Substitutions in a nanobody against a Cronobacter RHS repeat protein

The target is an RHS repeat domain-containing protein from Cronobacter.

Target sequence: RLTARETAEHRTEYRHSTLSLEIRRASRAEWRQALLEEREPAWDAVLVFTRNAAGELVSEENHGGKFEYEYDALGNLSSTLCPDGRELATLR

Starting nanobody, numbered sequentially rather than by an antibody scheme: QVQLVESGGGLVRTGGSLRLSCAASGSISGLNSFKWYRQAPGLQREWIATINSNGRTAYASSVEGRFTGSRENEETVYLYLNNLEPEDTAVYYCEVIDILAVDFYWGQGTQVTVSS

The two are predicted to dock like this:
Amino acid sequence: RLTARETAEHRTEYRHSTLSLEIRRASRAEWRQALLEEREPAWDAVLVFTRNAAGELVSEENHGGKFEYEYDALGNLSSTLCPDGRELATLR
Amino acid sequence: QVQLVESGGGLVRTGGSLRLSCAASGSISGLNSFKWYRQAPGLQREWIATINSNGRTAYASSVEGRFTGSRENEETVYLYLNNLEPEDTAVYYCEVIDILAVDFYWGQGTQVTVSS
């Protein structure tokens, strides 16, 4: 399983659990400074994805709120619940 | 590998309009959700719009009726900003969630400044 990825500009860490994936990203400069200072980096993006037992993404949570996803019996995305309670239904 | 690039920001007067663009530089799955956020100085990022893979859209109440999102294709979306007010001044960010891959990409933002 992928646990980290680096580019010229960013370091991204992936933290896996049974049904969830937490992704944290920081600039390389901040990541390296935090490593030197033995502290947690100031992450500029944190996402938590949760999937159901079928592997379908059922939620995404970040600093802007939580999105929830539902699927029909065929596995097609049928709705998205947005952070302020708005529901975006997907018609077939 | 995949990068999101926002563009189209600038300085406009109150009541003006802008079109923001967000484009992915690589392949993402056709099952994705693009989201627009903005961050004004000293404030936390605020979700403002979602554009799902089928082109359907949802908006935060603060922008509903004034902003319109649209999807060009699997890798590109727009946000039309109308009747802009000084309170809309912010850096606008685009995010795409690749729902099938369970991965995300985040742009570096485009500045929108609305003068009175």

The structures here are computed, so every effect on binding is a prediction rather than a measurement.

Round 1. Gain, loss or no change from R56T with E95K? Prediction: a large loss. In the parent sequence, here the starting nanobody, Arg56 in CDR2 hydrogen-bonds to the backbone of target Ala89, and Glu95 in CDR3 sits near the similarly negative target Glu60. Lysine could relieve that repulsion, but the variant has no reliable placement on the target, so its contacts are unknown.

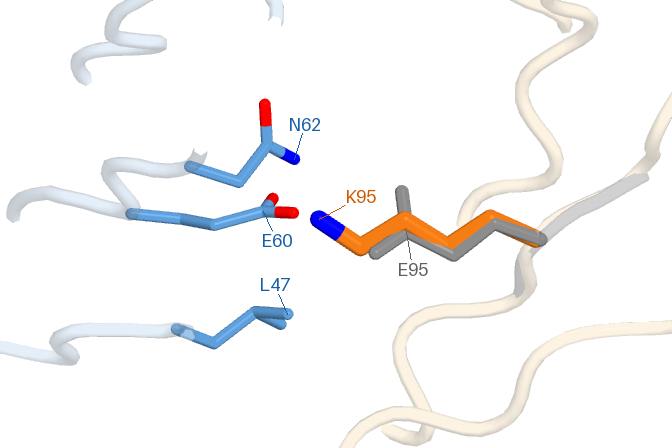
E95K overlaid on the parent's pose near target Leu47, Glu60 and Asn62, with the old side chain gray, the new one orange and target residues blue. Here and below, any dashes link polar atoms that lie close in one sampled model; the text follows the consensus of the predictions, so the two can differ.

Round 2. What happens to binding when the nanobody carries R56G and V102L? Prediction: it probably deteriorates. Binder Arg56 loses its side chain, while Val102 in CDR3, which rests against target Leu57, grows by a carbon. A looser CDR2 or a crowded CDR3 could be responsible, but the modeled complex is too uncertain to tell.

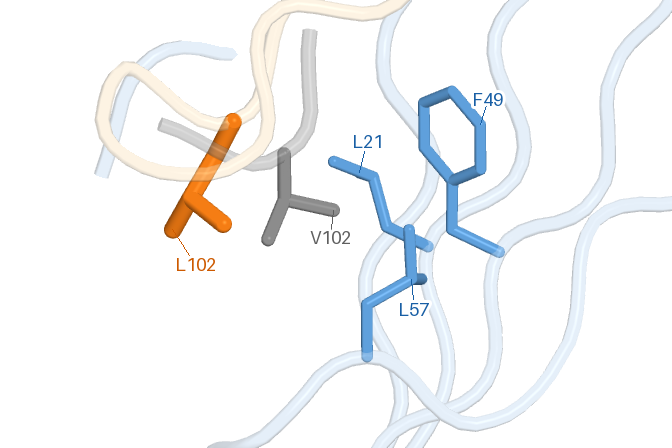
V102L overlaid on the parent's pose, with target Leu21, Phe49 and Leu57.

Round 3. If the budget covers only variants that improve binding, does N52H with F104Y qualify? Prediction: it doesn't; binding drops sharply. Binder Asn52 in CDR2 hydrogen-bonds to target Thr80 and touches target Leu88. Binder Phe104 in CDR3 lies on the target's hydrophobic patch of Ile23, Leu47 and Phe49. No dependable pose emerges; histidine may miss the hydrogen bond, and a hydroxyl may be costly to bury.

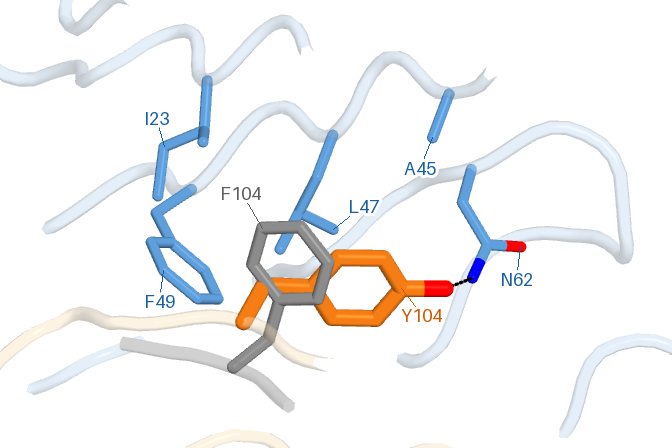
F104Y with target Ile23, Ala45, Leu47, Phe49 and Asn62.

Round 4. Does R56S with I99L weaken or strengthen the association? Prediction: it weakens it. Serine lacks the reach of binder Arg56, and leucine moves the branch point of binder Ile99, a CDR3 contact for target Leu57. The new contacts are unresolved. Every replacement of Arg56 so far has fared worse, though always alongside another substitution.

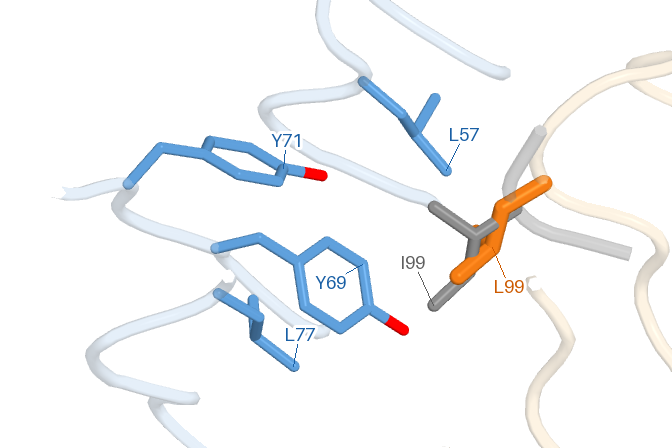
I99L with target Leu57, Tyr69, Tyr71 and Leu77.

Round 5. Is E95N with F104I a gain, a loss or neither? Prediction: a large loss. Asparagine removes the binder's charge near target Glu60, and isoleucine keeps a hydrophobic side chain for the target's Ile23, Leu47 and Phe49. Both sound reasonable, yet the variant finds no convincing pose, and the old contacts do not explain why.

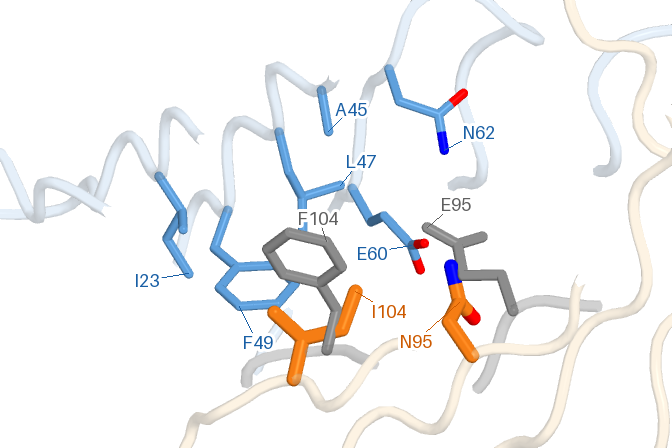
F104I and E95N with target Ile23, Ala45, Leu47, Phe49, Glu60 and Asn62.

Round 6. How does binding respond to E95H and D103V? Prediction: it probably deteriorates badly. CDR3 gives up two acids, Glu95 near target Glu60 and Asp103, which only grazes target Phe49. Neither has an obviously valuable contact to lose, and without a trustworthy complex the cause stays open.

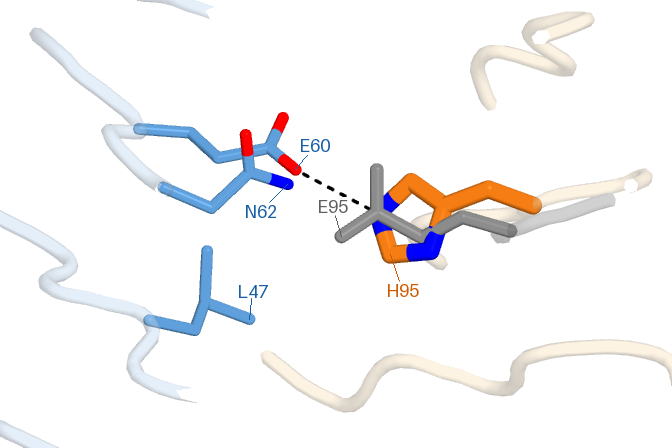
E95H with target Leu47, Glu60 and Asn62.

Round 7. Does T50N with F104Y earn a place on a budget reserved for better binders? Prediction: no; binding falls steeply. Binder Thr50 in CDR2 brushes the target's Phe67, Cys82 and Leu88, and binder Phe104 covers the hydrophobic patch. Both substitutions add polarity beside nonpolar surfaces, a plausible penalty, although the variant cannot be placed with any certainty.

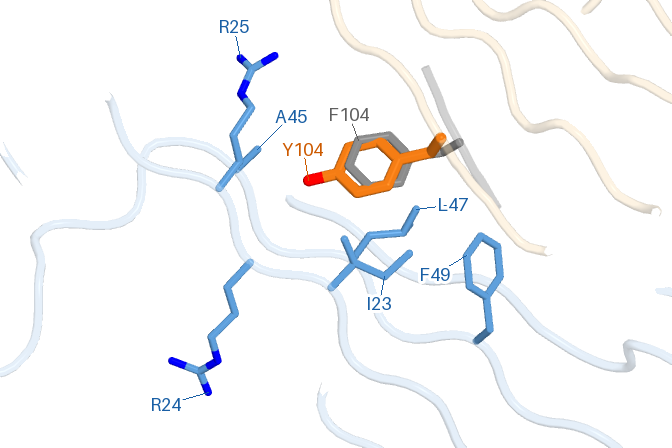
F104Y with target Ile23, Arg24, Arg25, Ala45, Leu47 and Phe49.

Round 8. Do S33D and E95R loosen or tighten the nanobody's hold? Prediction: they loosen it greatly. Binder Ser33 in CDR1 only just reaches target Tyr69, and an arginine at binder position 95 could in principle pair with target Glu60. No credible pose supports that pairing. As in round 1, offering an opposite charge is not enough.

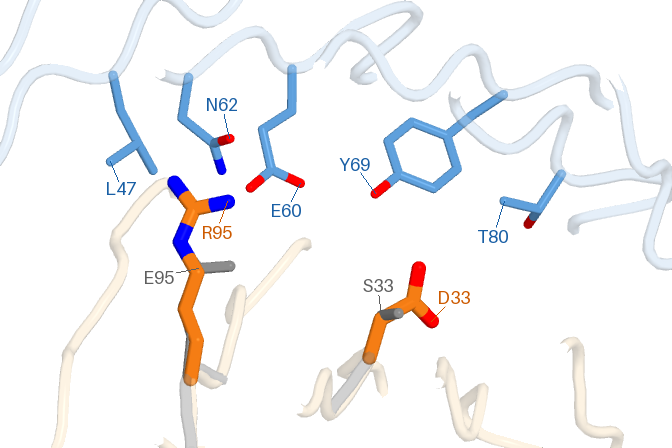
E95R and S33D overlaid on the parent's pose, with target Leu47, Glu60, Asn62, Tyr69 and Thr80.

Round 9. Gain, loss or no change from E95G with I99L? Prediction: a large loss. Glycine removes the acid near target Glu60 but may destabilize the base of CDR3, while leucine reshapes the side chain facing target Leu57. The resulting model is too unsettled to separate these effects.

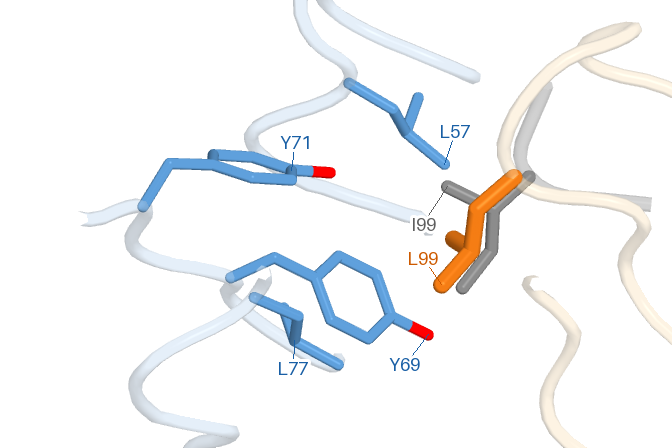
I99L with target Leu57, Tyr69, Tyr71 and Leu77.

Round 10. What happens to binding with I97D and D103Y, both in CDR3? Prediction: it probably becomes much weaker. Binder Ile97 leans on the target's Phe49 and Glu60, so aspartate would put a negative charge beside a hydrophobic ring and another acid. Tyrosine adds bulk where binder Asp103 skims that ring. With no clear pose, either could be at fault.

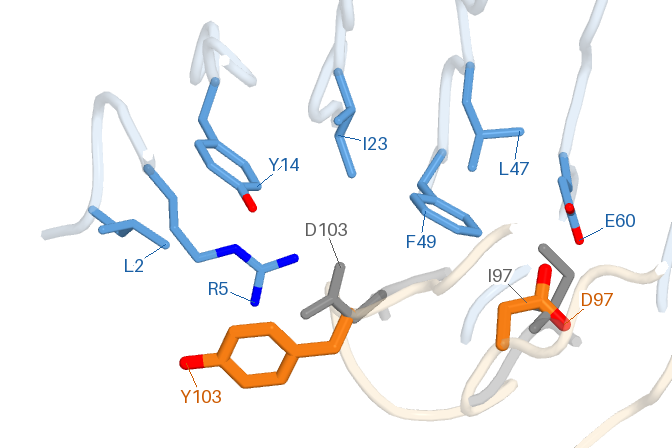
I97D and D103Y with target Leu2, Arg5, Tyr14, Ile23, Leu47, Phe49 and Glu60.

Round 11. With room only for improvements, does E95T with F104V qualify? Prediction: it qualifies; binding rises substantially. Binder Thr95 makes no lasting target contact, but the like charge near target Glu60 is gone. Binder Val104 still covers the target's Ile23, Leu47 and Phe49, and its backbone now hydrogen-bonds to target Arg5. Binder Asp103 gains packing and a hydrogen bond with target Tyr14, and binder Tyr105 meets target Arg5. Since the similar pair in round 5 fared badly, these small, beta-branched side chains may seat CDR3 particularly well, though neither can be credited alone. This variant becomes the parent sequence.

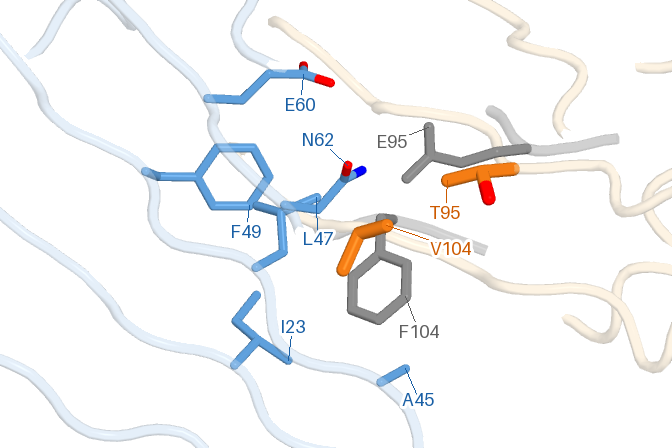
F104V and E95T with target Ile23, Ala45, Leu47, Phe49, Glu60 and Asn62.

Round 12. Does I97T with Y105L weaken or strengthen the association? Prediction: it weakens it severely. Threonine offers the target's Phe49 and Glu60 less surface than binder Ile97 does, and leucine removes the ring that binder Tyr105 lays against target Arg5. Aromatic rings suit arginine's flat, charged end, so both changes may matter, but the new arrangement is undetermined.

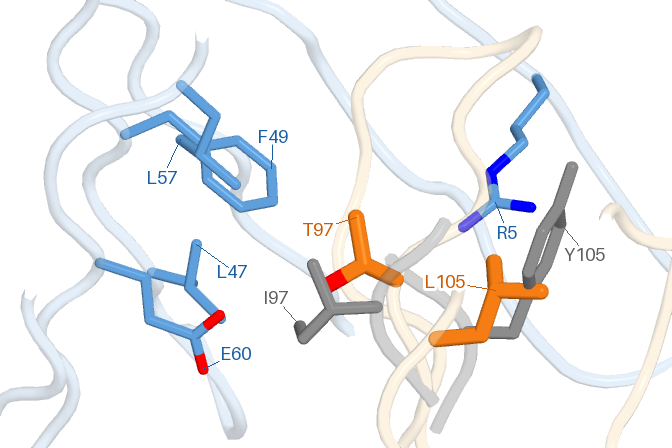
I97T and Y105L overlaid on the parent's pose, with target Arg5, Leu47, Phe49, Leu57 and Glu60.

Round 13. Do L31F and Y105N bring a gain, a loss or no change? Prediction: a large loss. Binder Leu31 in CDR1, in light contact with target Leu77, becomes bulkier, and the binder again gives up the ring beside target Arg5. That repetition hints that Tyr105 is useful, although there is no reliable structure to confirm it.

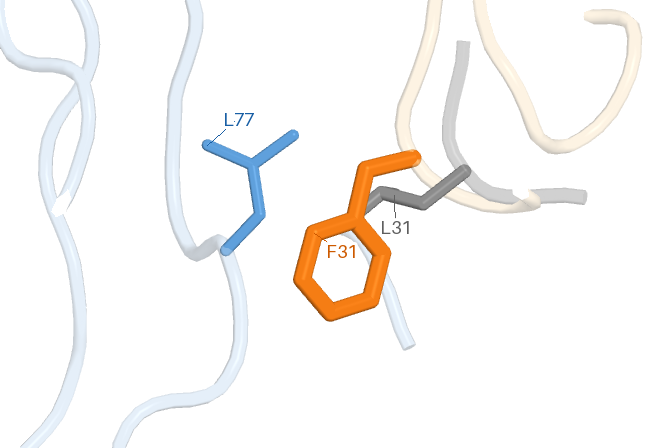
L31F overlaid on the parent's pose, with target Leu77.

Round 14. How does binding fare with N54L and D103I? Prediction: it probably deteriorates sharply. Binder Asn54 in CDR2 sits at the fringe of the target's Thr90 and Leu91, while binder Asp103 hydrogen-bonds to target Tyr14. An isoleucine side chain cannot make such a bond, which may contribute, but the variant's position on the target is uncertain.

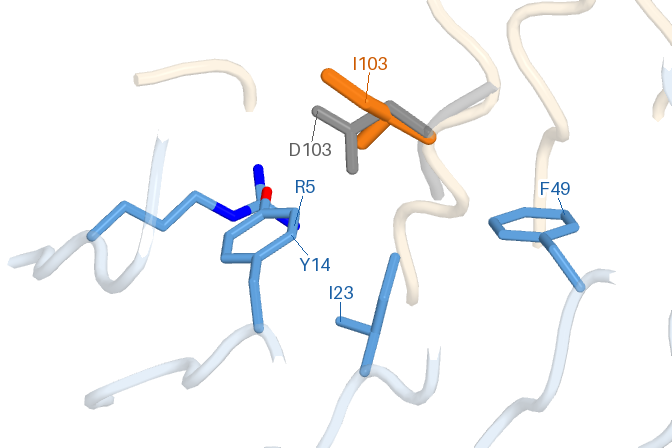
D103I overlaid on the parent's pose, with target Arg5, Tyr14, Ile23 and Phe49.

Round 15. If only improved binders make the budget, does S33D with Y59F get in? Prediction: it does; binding goes up. Binder Ser33 hardly reaches target Tyr69, whereas Asp33 hydrogen-bonds to target Thr80. Binder Asn52 trades its own bond with Thr80 for one to the backbone of target Ala89, binder Asn54 bonds to the backbone of target Thr90, and binder Arg56 settles against Ala89. In CDR2, Phe59 keeps the backbone hydrogen bond that Tyr59 makes to target Arg86. The rearranged bonds may explain the gain, though neither substitution is tested alone. Both join the parent sequence.

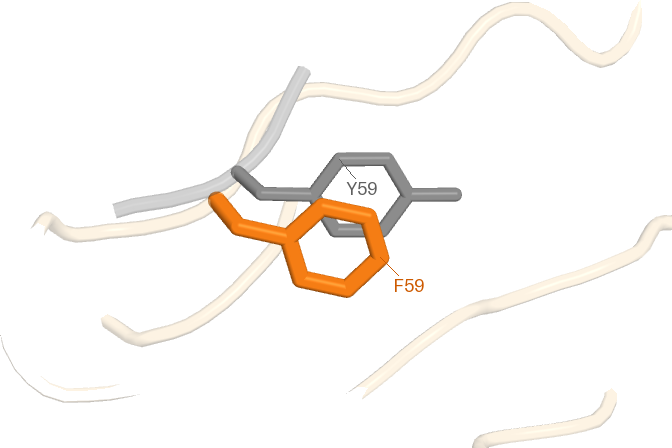
Y59F, with no target residue close enough to be drawn.

Round 16. Is the association weaker or stronger with A58L and V104F? Prediction: much weaker. In CDR2, Ala58 touches the target's Arg86 and Leu88, whereas Leu58 touches its Leu88 and Leu91. Binder Phe104 reaches target Ala45 but loses valine's contact with target Phe49 and the backbone bond to target Arg5. Binder Lys35 also loses its hydrogen bond to target Tyr69, and binder Leu31 and Thr50 pull away from target Leu77 and Leu88, respectively. The added bulk seems to shift the wider interface.

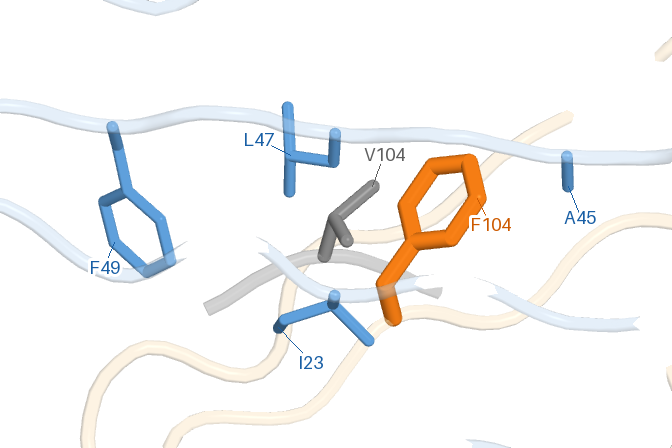
V104F with target Ile23, Ala45, Leu47 and Phe49.

Round 17. Gain, loss or no change from N54Y with V104E? Prediction: a large loss. A big ring replaces binder Asn54, which bonds to the backbone of target Thr90, and a charge replaces binder Val104 on the hydrophobic patch. No well-defined complex results, but burying a glutamate there would probably be costly.

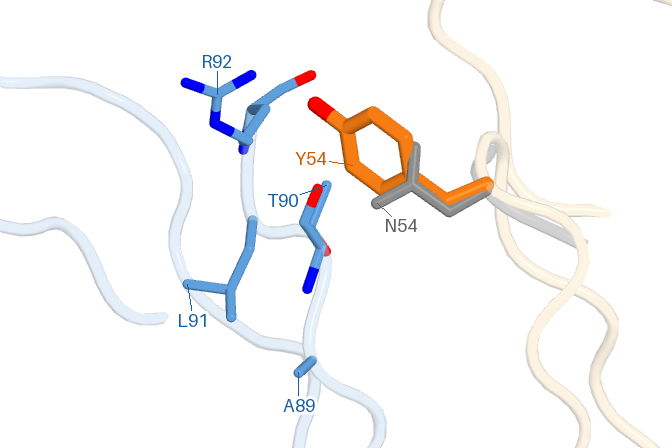
N54Y overlaid on the parent's pose, with target Ala89, Thr90, Leu91 and Arg92.

The best design overall comes from round 15. It carries S33D, Y59F, E95T and F104V, has a confidently modeled interface, and is predicted to bind far better than the starting nanobody.

Final sequence: QVQLVESGGGLVRTGGSLRLSCAASGSISGLNDFKWYRQAPGLQREWIATINSNGRTAFASSVEGRFTGSRENEETVYLYLNNLEPEDTAVYYCTVIDILAVDVYWGQGTQVTVSS

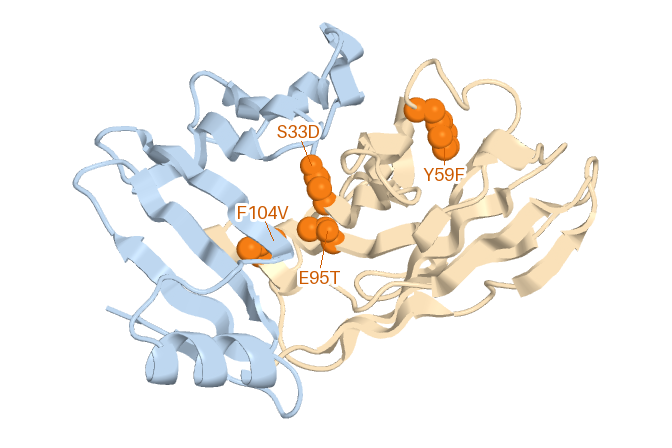
The whole final complex, with the target pale blue, the binder pale orange and the side chains that differ from the start as orange spheres.

What does this target want from a binder? The predictions favor aliphatic CDR3 side chains on its hydrophobic strands: binder Val104 on target Ile23, Leu47 and Phe49, binder Ile97 on target Phe49, and binder Ile99 and Val102 on target Leu57. Val104 is favored together with a small, neutral Thr95. Next to it, an acid and an aromatic ring fit well: in the final model, binder Asp103 bonds to target Tyr14 and forms a salt bridge with target Arg5, against which binder Tyr105 rests.

In CDR1 and CDR2, the predictions favor polar side chains, with binder Asp33 bonding to target Thr80, and binder Asn52, Asn54 and Arg56 to the target backbone at Ala89 and Thr90. Other modeled anchors are never varied: salt bridges from binder Lys35 to target Glu60 and from binder Glu64 to target Arg86, and packing by the framework aromatics Tyr37, Trp47 and Trp106.

The predictions disfavor variants with a larger or charged side chain at binder position 104, a positive charge at 95, a polar residue at 97, or the loss of Arg56, Asp103 or Tyr105. Because every substitution comes paired with another, each of these preferences remains an inference.